# Antibody Fv replacements against alanine-tRNA ligase

Target, alanine-tRNA ligase from Enterobacteriaceae (possibly a single domain): MLATVAEGKVSLIAGVSKDVTDRVKAGELIGMVAQQVGGKGGGRPDMAQAGGTDAAALPAALASVKGWVSAKLQ

Starting Fv and first reference, numbered sequentially along each chain: VH: EVQLVESGGGLVQPGGSLRLSCATSGFTFSLDQMSWVRQPPGKALEWLGFIRNIVEDETTEYSASVKGRFSISRDNSQSILYLQMNTLRAEDSATYYCARSAIGFYAFDYWGQGTSVTVSS VL: DIVMTQSPSSLAVSAGEKVTMSCKSSQSYPPDNNGKLDVAWYQQKPGQSPKLLIYWNKNRESGVPDRFTGSGSGTDFTLTINGVQAEDLAVYYCKQDYSPYTFGGGTKLELK

A model of the two together, with the target as the first chain:
């Protein structure tokens, strides 16, 4: 997961290795993060992108990724 | 600072071709979706097409008015956007702008200053 | 293609007045995350390139004064200027954000 902030806009990119896309989809991950930053997005199972408007929420949104991915891999 | 500068406009005869360039700086060009928009003198803005970013495999889409005649490409190593215009008609006479959209957004947050194209015998 | 119809085509107002302009779409269901149409608003001053004012219907771009307010959803979208100033003389365009993107015909704002 990569994120940038510019002029109050949050931009997000997520990638998932194709050999695990049956368990973790980039579009679901990007949606989970985007919702926390007041945004939306989508993509393919292996690559997705999103925008958001709440830069202050970004650190907590990024911190949630590891737990979410771990839950999906179990 | 973000800059977009169009060039390559001029006078061309009907049926002719012209290639416009949009030189960019101040941002990571390959991560942004880029569009071309035109405006005939005294008329409304018309979106012509875009080229997607590298995350979306740089695919293109076009308006019906130019599909099959115009082609958008990008050179990410030089940070240049191109518009190839073929089979030009009088109604293609306009100011041509390039515009960018930040990743995850589709509004045009930066615009060039435009280059003028006149199609006339 | 989604048609964007702007009204009025032009209007003249005095400085300090509230201005509301309309943008209506021919369809309400572009495919995005929520199946909602997103609209951006642009200002074009005479002799200048367009400038983004509002994105995602209601979000002001950085550096845009608070007097500019975007609203609406579905097929009806509105740009409001609360207390028009002299520098607001421009043509205002809406654009829907579902490819193929389409602009409205514009609303020309004149002062006096």
């Amino acid at each position: 997961m990569l994120a940038t902030v510019a002029e109050g806009k949050v931009s997000l990119i997520a990638g998932v290795s194709k050999d695990v896309t049956d368990r973790v989809k980039a579009g679901e991950l990007i949606g989970m993060v985007a919702q926390q930053v007041g945004g939306k997005g989508g993509g393919r199972p292996d690559m997705a992108q999103a925008g958001g408007t709440d830069a202050a929420a970004l650190p907590a949104a990024l911190a949630s990724v590891k737990g979410w991915v771990s839950a999906k891999l179990q | 600072e973000v800059q977009l500068v169009e060039s390559g406009g001029g006078l061309v005869q009907p049926g002719g071709s012209l290639r416009l360039s949009c030189a960019t700086s101040g941002f990571t060009f390959s991560l942004d979706q880029m569009s071309w928009v035109r405006q005939p003198p005294g008329k409304a803005l018309e979106w012509l097409g875009f080229i997607r970013n590298i995350v979306e495999d740089e695919t293109t889409e076009y308006s019906a008015s130019v599909k099959g005649r115009f082609s958008i490409s990008r050179d990410n190593s030089q940070s240049i956007l191109y518009l190839q215009m073929n089979t030009l008609r009088a109604e293609d006479s306009a100011t041509y702008y390039c515009a960018r959209s930040a990743i995850g957004f589709y509004a045009f947050d930066y615009w060039g200053q435009g280059t003028s194209v006149t199609v006339s015998s | 293609d989604i048609v964007m119809t702007q009204s009025p085509s032009s209007l003249a107002v005095s400085a300090g007045e509230k201005v509301t302009m309309s943008c209506k779409s021919s369809q309400s269901y572009p495919p995005d995350n929520n199946g909602k149409l997103d609209v951006a608003w642009y200002q074009q001053k005479p002799g200048q390139s367009p400038k983004l004012l509002i994105y995602w219907n209601k979000n002001r771009e950085s550096g845009v004064p608070d007097r500019f307010t975007g609203s609406g959803s579905g097929t009806d979208f509105t740009l409001t200027i609360n207390g028009v100033q002299a520098e607001d003389l421009a043509v205002y365009y809406c654009k829907q954000d579902y490819s193929p993107y389409t602009f409205g015909g514009g609303t020309k704002l004149e002062l006096k």

All structures and outcomes described here were predicted, and none came from a measurement.

## Heavy-chain A102P

With A102P in heavy-chain CDR-H3, the Fv was expected to be a much weaker binder than the reference. Ala102 had only grazed target Ser11, and the proline variant could not be placed reliably on the target. So small a contact did not explain the drop, although proline restricts the backbone and may have altered the loop in this sequence context.

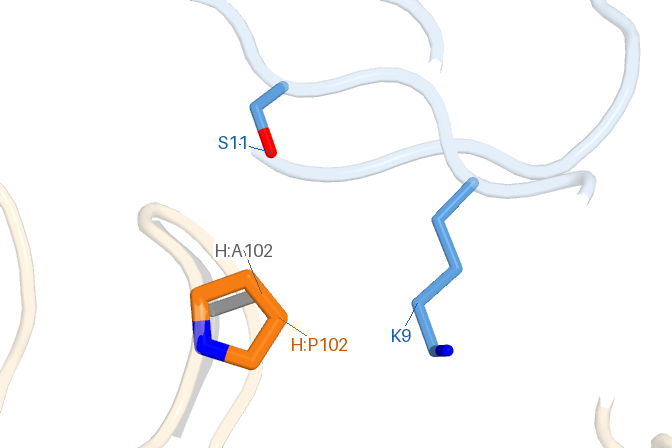
Heavy-chain A102P with target Lys9 and Ser11, showing the old side chain in gray, the new one in orange and target residues in blue. Only one of the repeated predictions is pictured each time, with dashes for its possible hydrogen bonds; a bond that most other predictions lack is treated as absent in the text.

## Light-chain W56Y

The light-chain W56Y variant was expected to be a weaker binder. In the reference, Trp56 of CDR-L2 lay across target Gly39, Lys40, Gly51, Gly52 and Thr53, whereas tyrosine reached only Thr53. Light-chain Asn59 took over from Tyr55 against that threonine, and heavy-chain Tyr110 lost its hydrogen bond to target Glu7. Glycines leave the backbone exposed, and the broad indole probably covered this surface better than a single ring could.

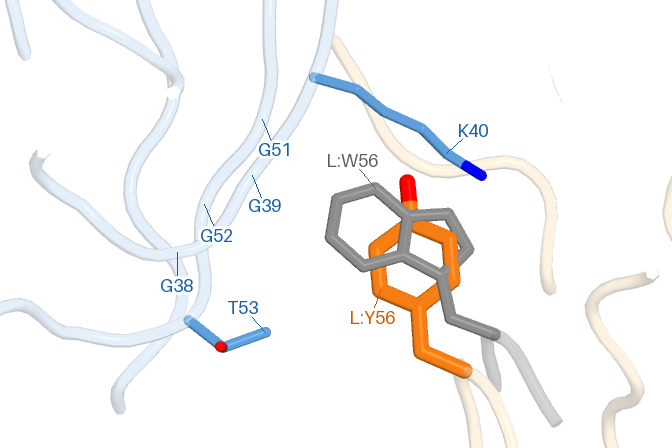
Light-chain W56Y with target Gly38, Gly39, Lys40, Gly51, Gly52 and Thr53.

## Heavy-chain N53L

Heavy-chain N53L, in CDR-H2, was expected to give a far weaker binder. Asn53 had formed a hydrogen bond with target Gln49, and the variant had no dependable binding geometry. Leucine is close to asparagine in size but has no polar group, so it may have left the glutamine's amide short of a partner.

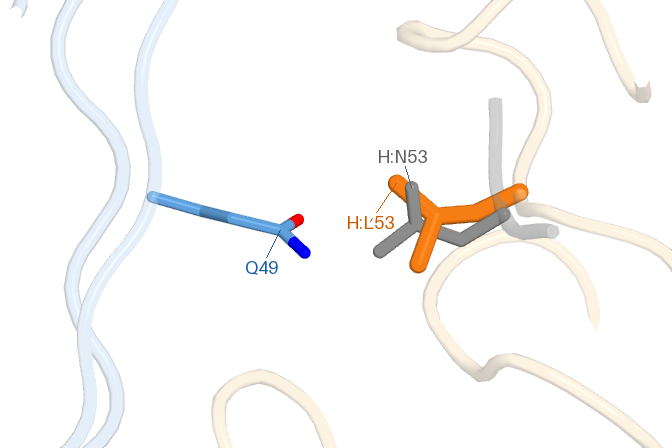
Heavy-chain N53L beside target Gln49, with the variant overlaid on the reference pose.

## Heavy-chain E56K + I103L

For heavy-chain E56K + I103L, the expectation was a much weaker binder. Glu56 in CDR-H2 had rested against target Gln49 and hydrogen-bonded to it. Ile103 in CDR-H3 had contacted target Ser11, Ile13 and Gln49, with a backbone hydrogen bond to Ser11. The new complex was too uncertain to interpret. Lysine reverses the charge and cannot accept a hydrogen bond as glutamate does, but this variant could not separate the two replacements.

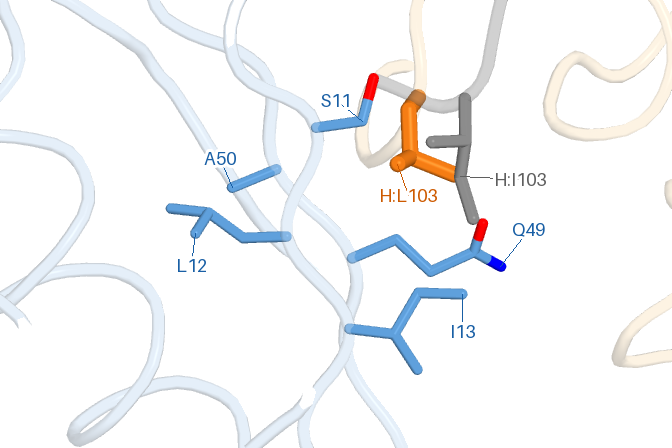
Heavy-chain I103L with target Ser11, Leu12, Ile13, Gln49 and Ala50.

## Heavy-chain D109R

The Fv carrying heavy-chain D109R was expected to be a far weaker binder. Asp109 in CDR-H3 had made only glancing contact with target Lys9, and no clear placement emerged with arginine. A longer, positive side chain near that lysine could plausibly have caused repulsion or crowding.

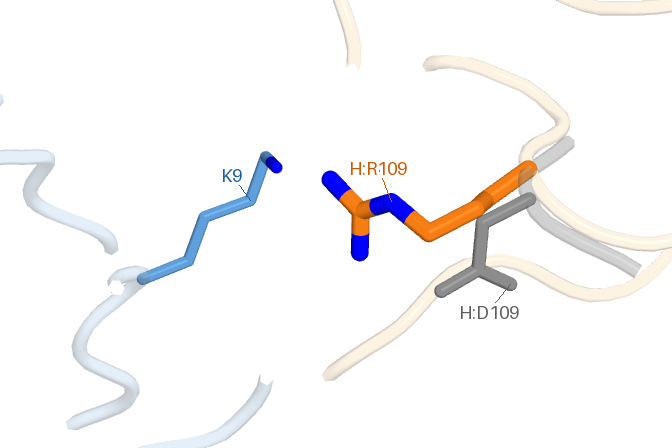
Heavy-chain D109R beside target Lys9.

## Heavy-chain G104L + light-chain N33Y

Together, heavy-chain G104L + light-chain N33Y were expected to make a much weaker binder. Gly104 in CDR-H3 had skimmed the target strand at Gln49, Ala50 and Gly51, while Asn33 in CDR-L1 had leaned on target Lys40. The variant yielded no trustworthy complex. There may have been no room for leucine so close to the strand, though the bulkier tyrosine could also have been responsible.

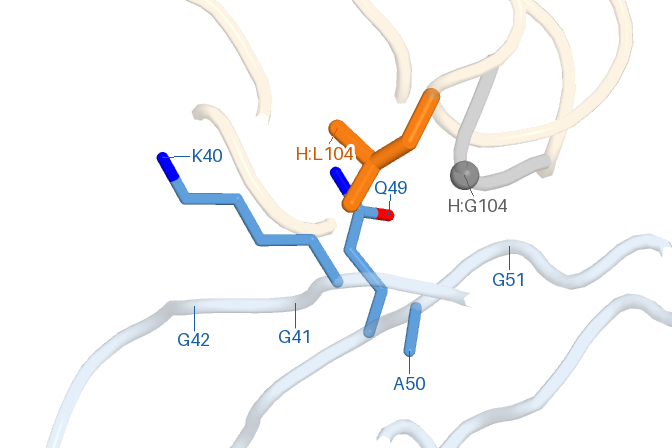
Heavy-chain G104L with target Lys40, Gly41, Gly42, Gln49, Ala50 and Gly51.

## Heavy-chain N53T + light-chain Y55S

The heavy-chain N53T + light-chain Y55S variant was expected to be a far weaker binder. Asn53 had supplied a hydrogen bond to target Gln49, and the framework residue Tyr55 had lain against target Lys9 and Thr53. New contacts could not be assigned with confidence. Threonine has a shorter polar reach than asparagine and serine lacks a ring to pack with, so either replacement might have been costly.

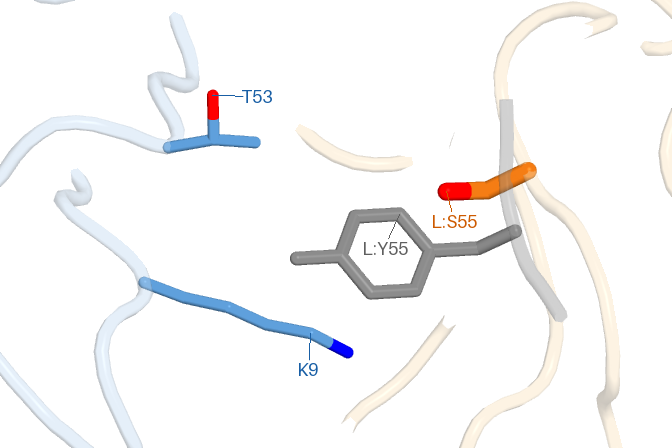
Light-chain Y55S with target Lys9 and Thr53.

## Heavy-chain I103Y

From heavy-chain I103Y alone, a much weaker binder was expected. Isoleucine had fitted among target Ser11, Ile13 and Gln49, whereas the tyrosine variant found no well-defined position. This site, spanning two target strands, probably suited a compact aliphatic group better than a long aromatic one with a polar tip.

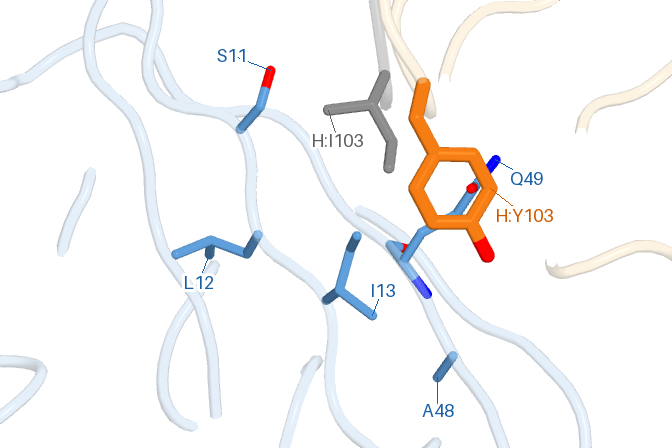
Heavy-chain I103Y overlaid on the reference pose, with target Ser11, Leu12, Ile13, Ala48 and Gln49.

## Heavy-chain A102D

Heavy-chain A102D was expected to produce a far weaker binder. Alanine had sat just within reach of target Ser11, and the arrangement with aspartate remained unresolved. One possible cause was the cost of partly burying a charge where a methyl group had been.

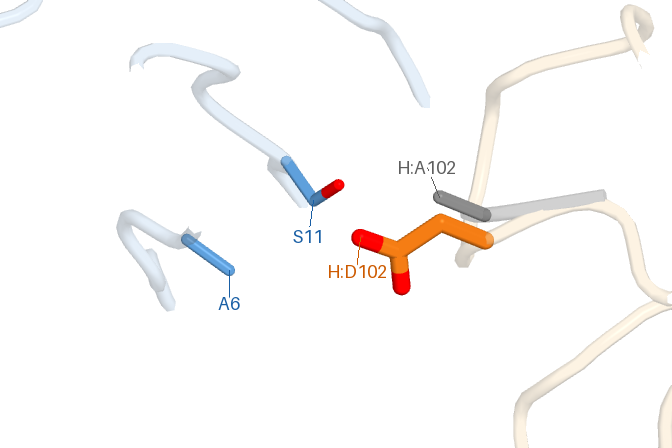
Heavy-chain A102D overlaid on the reference pose, with target Ala6 and Ser11.

## Heavy-chain E56Q + I103L

With heavy-chain E56Q + I103L, the design was expected to be a much weaker binder, and the starting Fv remained the reference. No reliable model showed what became of the Glu56 hydrogen bond to target Gln49, or of the packing between position 103 and target Ser11, Ile13 and Gln49. Glutamine keeps glutamate's shape without its charge, so the charge may have mattered, but I103L was again present as a second possible cause.

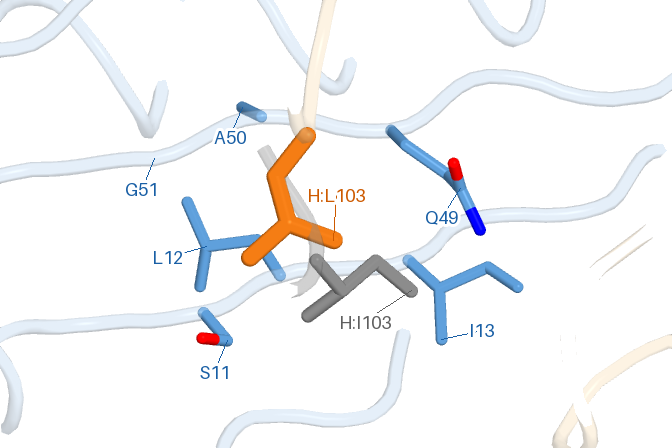
Heavy-chain I103L with target Ser11, Leu12, Ile13, Gln49, Ala50 and Gly51.

## Heavy-chain I103L + light-chain K36P

The heavy-chain I103L + light-chain K36P variant was expected to be a stronger binder and became the reference. Leu103 preserved the backbone hydrogen bond to target Ser11 and the packing against Ser11, Ile13 and Gln49. Neither lysine nor proline at position 36 of CDR-L1 touched the target consistently, and heavy-chain Asp109 now lay near the similarly charged target Glu7.

These contacts did not explain the gain, and neither replacement could be credited alone. Leucine was evidently acceptable here, however, which suggested that losing heavy-chain Glu56 had harmed the two earlier I103L variants.

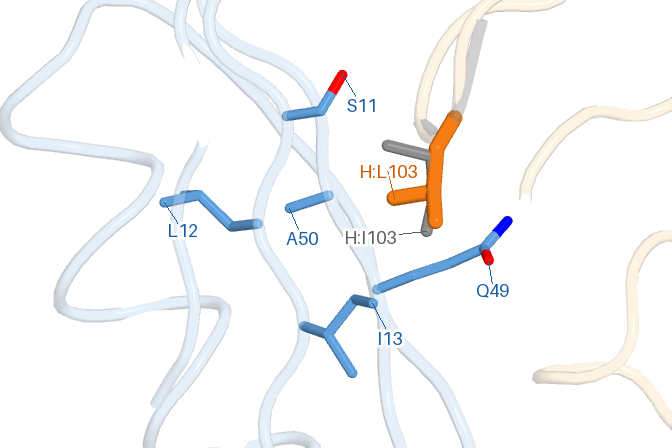
Heavy-chain I103L with target Ser11, Leu12, Ile13, Gln49 and Ala50.

## Heavy-chain A102P + Y106D

Adding heavy-chain A102P + Y106D was expected to give a stronger binder than the new reference, and both CDR-H3 replacements were carried forward. Position 102 exchanged a faint contact with target Ser11 for one with target Lys9. Tyr106 had brushed target Gln49, while Asp106 had no lasting target contact. A salt bridge that heavy-chain Asp109 had by then formed with target Lys9 disappeared.

The contacts offered no clear reason for the improvement. Since A102P alone had been strongly unfavorable in the starting Fv, its effect appeared to depend on context, whether Asp106, the two replacements already adopted, or both.

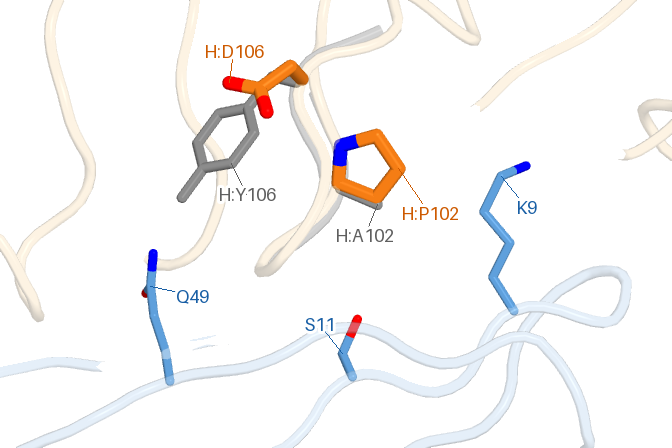
Heavy-chain A102P + Y106D with target Lys9, Ser11 and Gln49.

## Heavy-chain F105A

After heavy-chain F105A, the Fv was expected to be a far weaker binder. Phe105 in CDR-H3 had covered target Lys9, Gly51 and Gly52, and the alanine variant could not be positioned with any certainty. A methyl group probably could not stand in for a ring lying against exposed glycine backbone and the lysine's hydrocarbon stem.

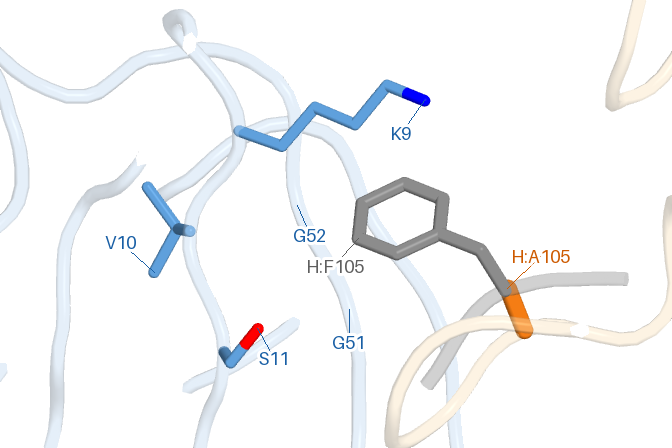
Heavy-chain F105A with target Lys9, Val10, Ser11, Gly51 and Gly52.

## Light-chain Y29L

Light-chain Y29L was expected to yield a stronger binder and was kept in the reference. Neither residue at this CDR-L1 position made persistent contact with the target. Elsewhere, light-chain Pro36 settled against target Gly39 and Lys40, and heavy-chain Pro102 against target Lys9, while heavy-chain Tyr110 stopped packing against target Glu7. The benefit was presumably indirect, with the smaller side chain letting the loop sit differently.

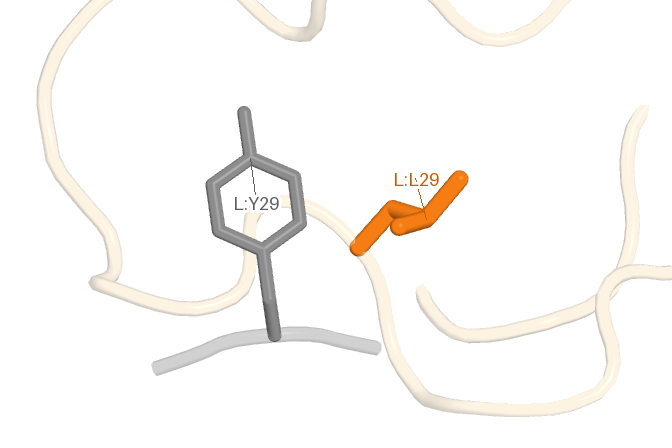
Light-chain Y29L, with the previous binder overlaid on the new pose and no target residue near enough to draw.

## Light-chain Y55V + E61R

For light-chain Y55V + E61R, a much weaker binder was expected, so neither replacement was adopted. Val55 still met target Lys9 but no longer reached Thr53. Glu61 in CDR-L2 had formed a salt bridge with target Lys9 while close to target Glu7, and Arg61 paired with Glu7 instead. Light-chain Asn59 gained contact with target Thr53, and light-chain Arg60 a backbone hydrogen bond to target Lys9.

In the heavy chain, Asp109 was no longer near target Glu7, but Pro102 and Leu103 lost their packing against target Lys9 and Ile13, respectively. The lost packing may have outweighed the apparently better charge pairing.

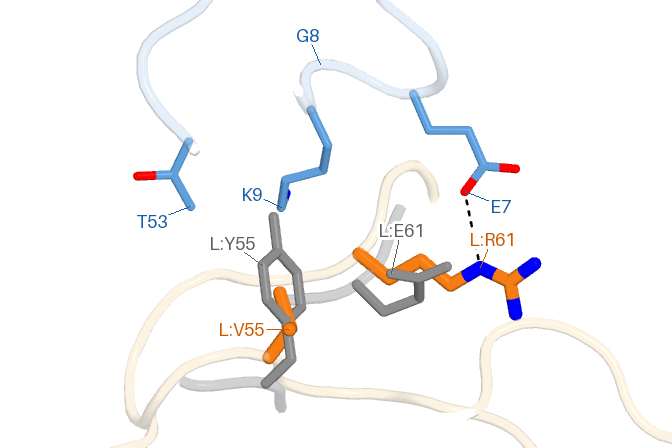
Light-chain Y55V + E61R with target Glu7, Gly8, Lys9 and Thr53.

## The resulting design and what the predictions favored

The best design combined heavy-chain A102P + I103L + Y106D with light-chain Y29L + K36P and was expected to be a far stronger binder than the starting Fv. Its interface was modelled with confidence.

Final sequence: VH: EVQLVESGGGLVQPGGSLRLSCATSGFTFSLDQMSWVRQPPGKALEWLGFIRNIVEDETTEYSASVKGRFSISRDNSQSILYLQMNTLRAEDSATYYCARSPLGFDAFDYWGQGTSVTVSS VL: DIVMTQSPSSLAVSAGEKVTMSCKSSQSLPPDNNGPLDVAWYQQKPGQSPKLLIYWNKNRESGVPDRFTGSGSGTDFTLTINGVQAEDLAVYYCKQDYSPYTFGGGTKLELK

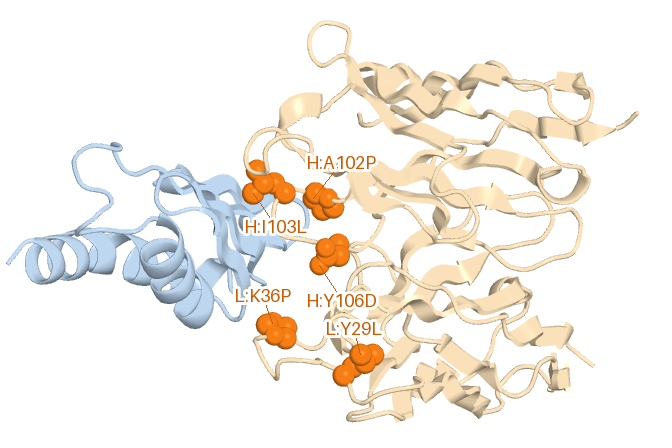
The whole final complex, with the target in pale blue, the binder in pale orange and side chains that differ from the start as orange spheres.

The predictions favored large aromatic side chains over the target surface around Lys9, Gly51, Gly52 and Thr53, supplied by heavy-chain Phe105, light-chain Trp56 and probably light-chain Tyr55. Heavy-chain position 103 suited leucine or isoleucine against target Ser11 and Ile13. Beside it, heavy-chain Gly104 made a backbone-to-backbone hydrogen bond with target Gly51.

Around this core, the favored design retained polar partners: heavy-chain Asn53 and Glu56 for target Gln49, heavy-chain Asp57 for target Arg44, and light-chain Asp38 and Glu61 for target Lys40 and Lys9, respectively. Predicted gains came from variants that preserved the core chemistry while changing loop residues with little or no initial contact.

The predictions argued against shrinking the core aromatics or placing leucine at heavy-chain 53, aspartate at 102, tyrosine at 103 or arginine at 109. On the less certain evidence of paired replacements, they also favored leaving heavy-chain Glu56 acidic and Gly104 small.